# Nanobody design against UPF0235 protein CLIBASIA_00580

The target is UPF0235 protein CLIBASIA_00580 from Liberibacter asiaticus.

Target sequence: MCNVIVRLIPNAKKSGIASLEIPKDTSDTIHMKIKVTATPQKGKANKAMLAMLAKKLALSKSSLRMLSKQSSPLKIIYIDKDCKEITELLQNNDSLTL

Starting nanobody, numbered sequentially along the chain: QVQLQESGGGLVQAGGSLRLSCAASGRGFRIPVMGWYRQAPGKERELVATIVSPSYKEYADSVRGRFTIARDNAKNTVYLQMNSLNPEDTAVYYCNARAVPISTLEPYSYWGQGTQVTVSS

Computed backbone of the complex, before any changes:
């Protein structure tokens, strides 16, 4: 299982994972910067982020749990998949910036 | 269930320091997030600090630079080092754990009973 810390950028021209960082001191946490085209209002950007992550990871929505408040500047997402599997999936597919 | 046990509160002079501790116990969950909140009389409970890992800590603006949060994952214990205390820091401090049961994956917040911190001038 993995704790994903996301800096979410709404109102972007394209959706995608802009960066991926793996902390050296832990195997249970990864950091991402995510862009979405959705606006930040009414949780639209949060919903778009979760939908995009679920799709890219081939996971059901129920495997992703947002632990942070919707208004928080950094999002804490609990994913029911090991951090190693997530990073391998994203790095081996050109799901990052290519 | 997760049970939280807080310690380290008390009375201290302005400019002094205290260290709060909170141990989490229980089986069948992971605890991705731990933190501290506080509530002064007549005020709403407010965030003080949260921690996921050494790479992710969050502080309220009012305590940034004075308070340090740390976590020992082997002991499931969160610490709050409070330096340069002033009377406005007087509150009940609550430990918080955001836990995910391994069986259901449905997250839940657990709270300690609170520990009083009183800063006299």
């Amino acid at each position: 299982m993995c704790n994903v810390i996301v800096r979410l950028i709404p109102n972007a021209k394209k959706s995608g994972i802009a960066s991926l960082e793996i902390p050296k001191d832990t195997s249970d946490t990864i950091h991402m910067k995510i862009k979405v085209t959705a606006t930040p209002q009414k949780g639209k950007a949060n919903k778009a982020m979760l939908a995009m992550l679920a799709k890219k990871l081939a996971l059901s929505k129920s495997s992703l749990r947002m632990l942070s408040k919707q208004s928080s500047p950094l999002k804490i997402i609990y994913i029911d998949k090991d951090c190693k599997e997530i990073t391998e999936l994203l790095q081996n597919n050109d799901s990052l910036t290519l | 269930q997760v049970q939280l046990q807080e310690s380290g509160g008390g009375l201290v002079q302005a400019g002094g320091s205290l260290r709060l501790s909170c141990a989490a116990s229980g089986r069948g969950f992971r605890i991705p997030v731990m933190g501290w909140y506080r509530q002064a009389p007549g005020k709403e409970r407010e965030l003080v600090a949260t921690i996921v890992s050494p790479s992710y800590k969050e502080y309220a603006d009012s305590v940034r630079g004075r308070f340090t949060i740390a976590r020992d994952n082997a002991k499931n214990t969160v610490y709050l080092q409070m330096n340069s205390l002033n009377p406005e820091d007087t509150a009940v401090y609550y430990c918080n754990a955001r836990a995910v049961p391994i069986s259901t994956l449905e997250p839940y917040s657990y709270w300690g009973q609170g520990t009083q911190v009183t800063v006299s001038s």

All structures and binding changes here are computed predictions, not laboratory measurements.

## Trial 1

The starting nanobody, our first reference, receives p.Val52His, p.Tyr56Ile and p.Leu105Arg. In CDR2, Val52 packs against target Asn3, Ile5 and Ile76, and Tyr56 against target Ile5, Leu74 and Ile76. In CDR3, Leu105 touches target Asp80 and makes a backbone hydrogen bond to target Arg65.

Predicted affinity falls sharply, and no reliable pose emerges. Disturbing CDR2's largely hydrophobic contacts may contribute, but the swaps cannot be separated.

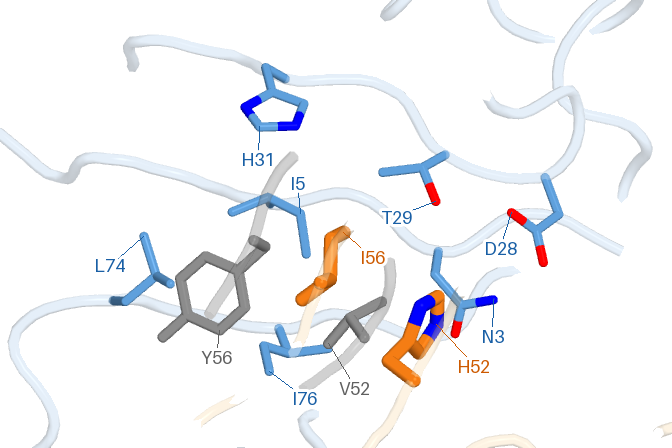
The p.Tyr56Ile and p.Val52His swaps near target Ile5, Leu74 and Ile76, with old side chains gray, new ones orange and target residues blue. Only one of the repeated predictions is pictured each time, with dashes for its possible hydrogen bonds; some don't hold up in repeat predictions, and the text doesn't count them.

## Trial 2

Next come p.Tyr56Leu, p.Glu58Ser and p.Arg98Lys. Tyr56 lies on the hydrophobic patch just described, Glu58 has no stable partner, and CDR3's Arg98 hydrogen-bonds to the backbone of target Leu67.

The variant is predicted to bind much worse and cannot be placed with confidence. Both trials so far remove Tyr56, hinting that its broad ring matters.

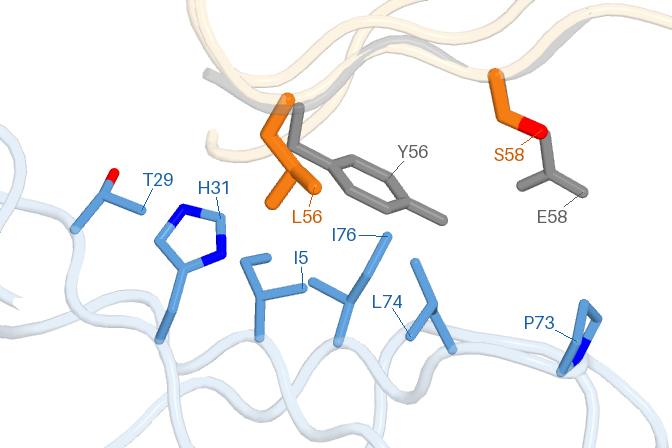
The p.Tyr56Leu and p.Glu58Ser swaps, overlaid on the reference pose, near target Ile5, Leu74 and Ile76.

## Trial 3

This trial combines p.Val33Ile, p.Arg98Ile and p.Leu105Gly. CDR1's Val33 rests on target Leu67 and Ile76, Arg98 bonds to that leucine's backbone, and Leu105 meets target Arg65 and Asp80.

The swaps leave a stronger predicted binder, which becomes the reference. Ile33 keeps valine's partners, Ile98 trades the hydrogen bond for packing against target Leu67, and Gly105 retains only the backbone bond. Binder Ser53 gains a hydrogen bond to target Thr29, while binder Val52 leaves target Ile5. More hydrocarbon around target Leu67 plausibly accounts for the gain.

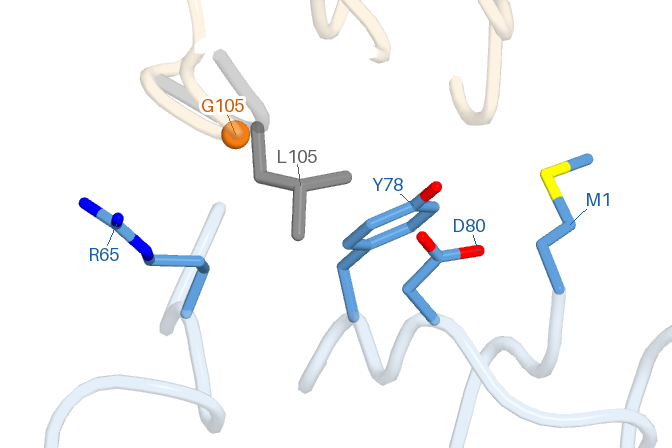
The p.Leu105Gly swap near target Arg65, Tyr78 and Asp80.

## Trial 4

The swaps are p.Lys57Ala, p.Pro101Ser and p.Gly105Phe. Neither Lys57 nor Pro101 steadily touches the target, and Gly105 offers just its backbone bond.

Together they help predicted binding, and all are carried forward. Phe105 keeps that bond and packs against target Met1, Ser63, Leu64, Arg65, Tyr78, Ile79 and Asp80. CDR2 also shifts: Tyr56 gains target His31, Ser55 loses target Pro23 and His31, and Pro54 loses target Asp25. Ala57 and Ser101 find no steady partners, so the ring filling a vacant space is the likeliest explanation.

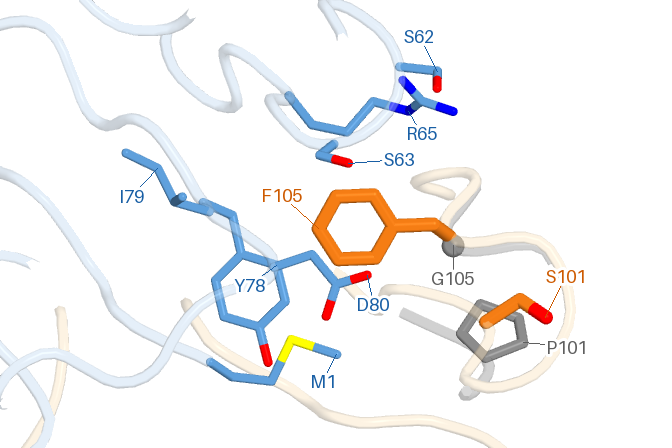
The p.Gly105Phe and p.Pro101Ser swaps, with target Met1, Ser63, Arg65, Tyr78 and Asp80.

## Trial 5

A single swap, p.Pro54Lys, changes a CDR2 residue that now has no lasting target contact.

It is expected to strengthen the complex and joins the reference. Lys54 has no steady partner either, so the contacts do not explain the gain.

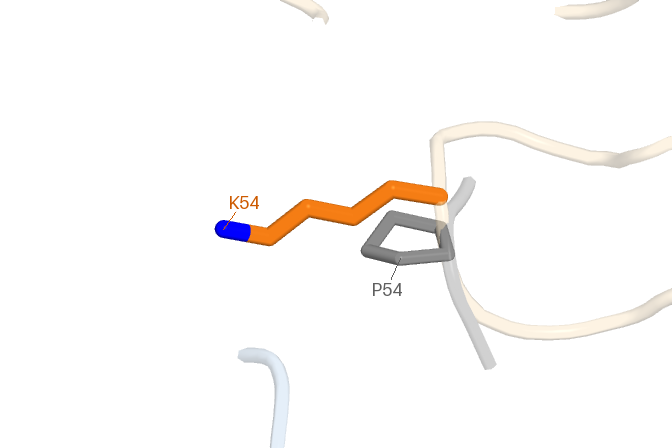
The p.Pro54Lys swap, with no target residue close enough to draw.

## Trial 6

Next door, p.Ser55Gly removes a side chain that rests against target Thr26.

Predicted affinity worsens, so serine stays. Gly55 only grazes target Thr26, and binder Arg30 loses its packing with target Tyr78. Glycine may give up a useful contact, loosen the loop, or both.

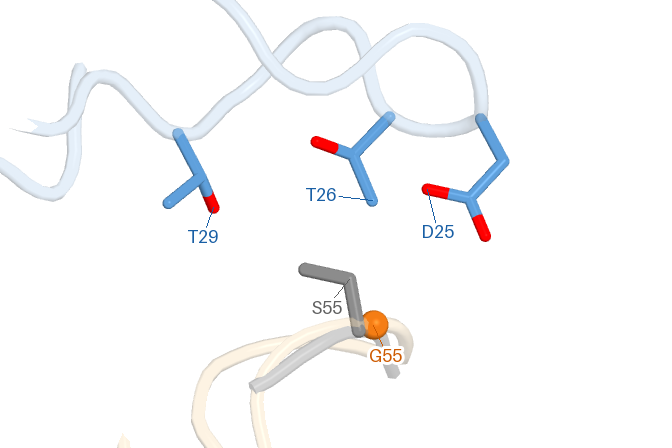
The p.Ser55Gly swap beside target Asp25, Thr26 and Thr29.

## Trial 7

Here p.Ser53Arg, p.Glu58Tyr and p.Phe105Tyr arrive together. Ser53 now hydrogen-bonds to target Asp28, Glu58 brushes target Leu74, and Phe105 occupies the site by target Tyr78.

The modelled variant binds far worse, without a dependable pose, and is set aside. Arginine may be too long for position 53, or tyrosine's hydroxyl awkward at 105; neither is tested alone.

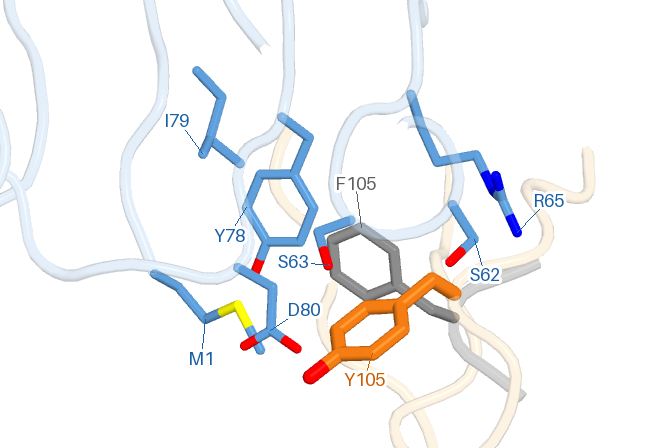
The p.Phe105Tyr swap, overlaid on the reference pose, among target Ser63, Arg65, Tyr78 and Asp80.

## Trial 8

With p.Ser55Thr, the serine touching target Thr26 gains a methyl group.

The result is an about equally good predicted binder, and the reference stands. Thr55 makes the same contact, suggesting that the extra methyl fits but adds little.

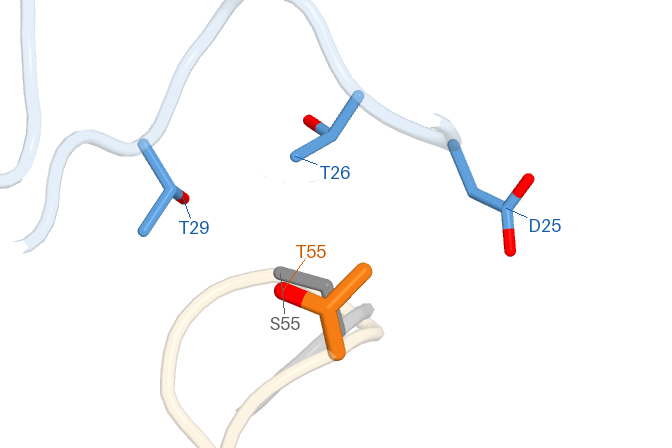
The p.Ser55Thr swap beside target Asp25, Thr26 and Thr29.

## Trial 9

This trial makes p.Pro32Leu, p.Ile33Phe and p.Ser53Tyr. In CDR1, Pro32 sits against target Leu67 and Tyr78, and Ile33 against target Leu67 and Ile76. Ser53 bonds to target Asp28.

The combination severely hinders predicted binding and is dropped. No trustworthy pose remains to inspect, but every replacement is larger, so crowding is a reasonable suspicion.

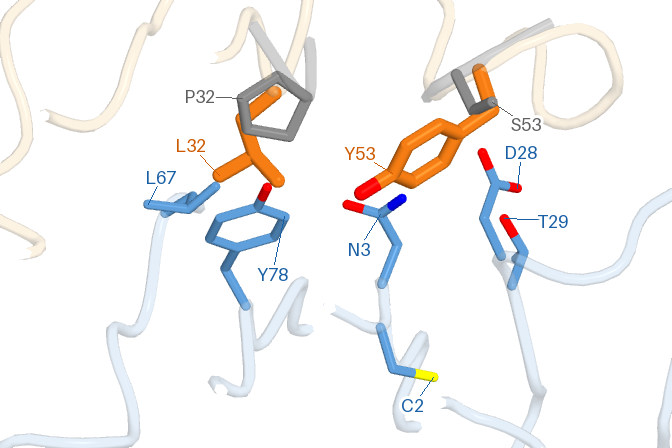
The p.Ser53Tyr and p.Pro32Leu swaps, overlaid on the reference pose, near target Asp28, Leu67 and Tyr78.

## Trial 10

CDR3 receives p.Ile98Arg, p.Phe105Leu and p.Pro107Ala. Ile98 touches target Leu67, Phe105 fills the site by target Tyr78, and Pro107 lies against target Arg65 and Leu67.

The complex is expected to weaken greatly, so none is kept. Arg98 recovers its bond to the target backbone, but Leu105 holds only target Asp80 and the backbone bond, and Ala107 scarcely reaches target Leu67. The restored hydrogen bond apparently cannot offset so much lost packing.

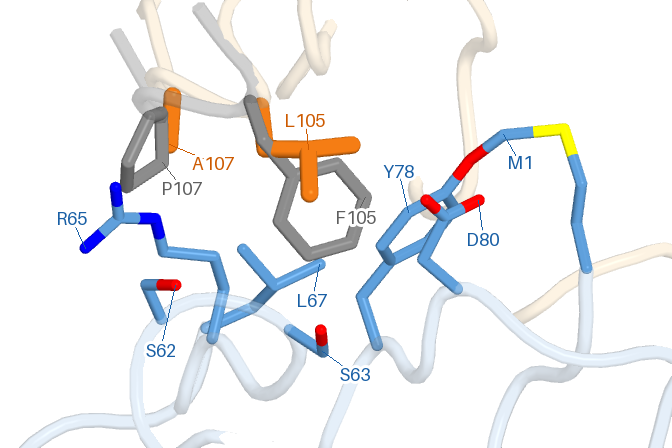
The p.Phe105Leu and p.Pro107Ala swaps near target Arg65, Leu67, Tyr78 and Asp80.

## Trial 11

The swaps are p.Ile33Met, p.Ile98Met and p.Thr104Gln. Both isoleucines contact target Leu67, Ile33 also meets target Ile76, and Thr104 just skims target Arg65.

Predicted affinity is roughly maintained, and the reference is unchanged. The methionines keep those partners and Gln104 stays peripheral, although binder Val100 and Pro107 lose target Leu67. Hydrophobic character seems to matter more than exact shape at 33 and 98.

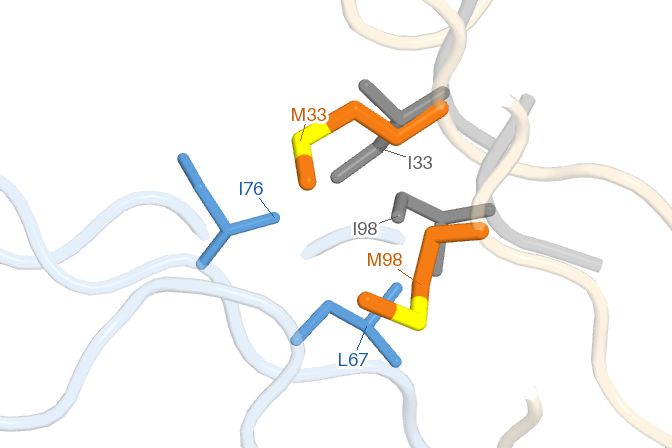
The p.Ile33Met and p.Ile98Met swaps beside target Leu67 and Ile76.

## Trial 12

Next are p.Arg30Lys, p.Ser55Ala and p.Thr104Val. CDR1's Arg30 lies against target Met1 and Tyr78, Ser55 touches target Thr26, and Thr104 hardly reaches target Arg65.

The variant is predicted to bind much as before and is not adopted. Lys30 keeps arginine's partners, Ala55 moves to target Thr29, and Val104 remains marginal. Binder Ile102 gains target Met1 as binder Val100 loses target Leu67. Position 55 seems to need a small side chain rather than a hydroxyl.

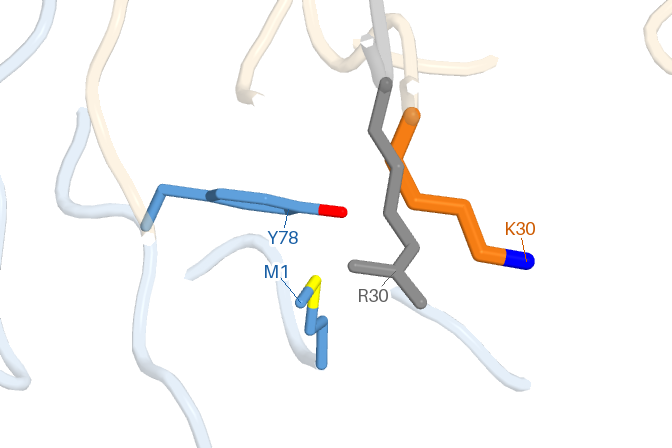
The p.Arg30Lys swap beside target Met1 and Tyr78.

## Trial 13

On its own, p.Phe105Arg replaces the ring nestled among target Met1, Leu64, Tyr78 and their neighbors.

It leaves a far weaker predicted binder, so phenylalanine stays. Arg105 keeps the backbone bond, touches target Ser63, hydrogen-bonds to target Ser62 and forms a salt bridge with target Asp80. Yet packing against target Met1, Leu64, Arg65, Tyr78 and Ile79 disappears. This site appears to reward a nonpolar ring much more than charge pairing.

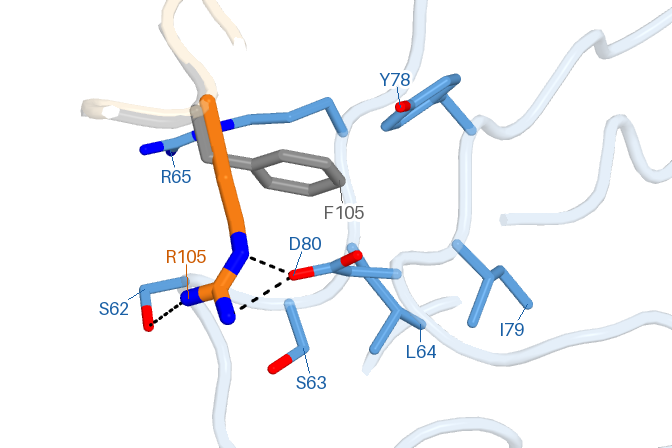
The p.Phe105Arg swap among target Ser62, Ser63, Tyr78 and Asp80.

## Trial 14

This trial combines p.Tyr56Val, p.Val100Trp and p.Glu106Gln. Tyr56 covers target Ile5, His31 and Leu74, Val100 contacts target Leu67 and Tyr78, and Glu106 forms a salt bridge with target Arg65.

The swaps badly hinder predicted binding and are discarded. With the pose uncertain, the lost ring, the added bulk and the neutralized charge all remain suspects.

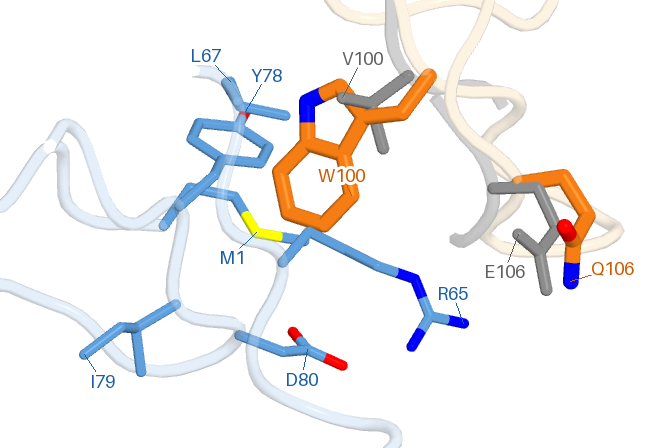
The p.Val100Trp and p.Glu106Gln swaps, overlaid on the reference pose, near target Arg65, Leu67 and Tyr78.

## Trial 15

Now come p.Ser53Glu, p.Val100Ile and p.Thr104Val. Ser53 bonds to target Asp28, Val100 spans target Leu67 and Tyr78, and Thr104 lightly touches target Arg65.

The complex is expected to be much weaker, and the reference holds. Glu53 hydrogen-bonds to target Asn3 but presses its negative charge against target Asp28. Ile100 keeps only target Tyr78, which binder Arg30 loses. Val104, still marginal, was tolerated in trial 12, so repulsion at 53 is the leading guess, perhaps compounded by poorer packing.

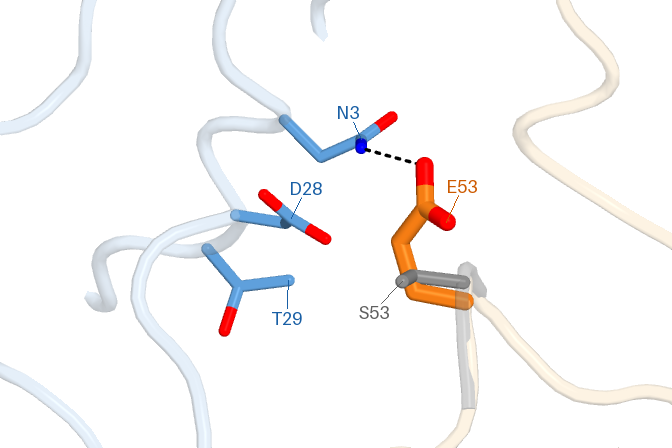
The p.Ser53Glu swap near target Asn3, Asp28 and Thr29.

## Trial 16

The swaps are p.Arg30Ile, p.Glu58Asn and p.Phe105Met. Arg30 rests on target Met1 and Tyr78, Glu58 grazes target Leu74, and Phe105 sits in its usual site.

Predicted affinity drops steeply, and none is retained. Ile30 keeps its partners, while Asn58 has no stable contact. Met105 preserves the backbone bond and packing with target Ser63, Arg65, Tyr78 and Asp80, but misses target Met1, Leu64 and Ile79. A flexible chain probably fills this space less well than a ring, though the other swaps may contribute.

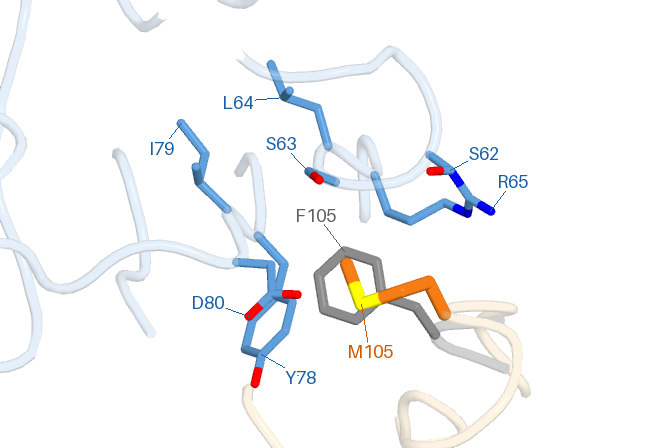
The p.Phe105Met swap among target Ser63, Arg65, Tyr78 and Asp80.

## The best design and what the target wants

The best design comes from trial 5 and carries p.Val33Ile, p.Pro54Lys, p.Lys57Ala, p.Arg98Ile, p.Pro101Ser and p.Leu105Phe. It is predicted to bind far better than the starting nanobody, with a confidently modelled interface.

Final sequence: QVQLQESGGGLVQAGGSLRLSCAASGRGFRIPIMGWYRQAPGKERELVATIVSKSYAEYADSVRGRFTIARDNAKNTVYLQMNSLNPEDTAVYYCNAIAVSISTFEPYSYWGQGTQVTVSS

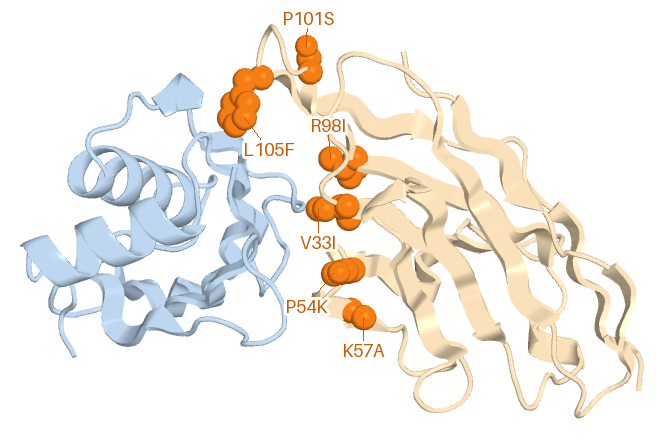
The final complex, with the target pale blue, the binder pale orange and side chains that differ from the start as orange spheres.

The predictions favor a binder that covers the target's strand residues Ile5, Ile76 and Tyr78 and its loop residue Leu67 with closely fitting nonpolar groups. The clearest preference is for phenylalanine at binder position 105, with its backbone bonded to target Arg65. Around target Leu67, they favor isoleucine or methionine at binder positions 33 and 98.

Binder Pro32, Val52, Tyr56, Val100 and Pro107 supply further packing, and Glu106 pairs with target Arg65. These look worth keeping, although each was changed only alongside other residues. At the binder's edges, the predictions favor a small hydrogen-bonding Ser53, lysine over proline at 54, and serine, threonine or alanine at 55. Arginine or lysine serves at 30, and 104 appears permissive.

They argue against arginine at binder position 105 and glycine at 55 and, less directly, against losing the ring at 56, enlarging 53 or placing a negative charge beside target Asp28.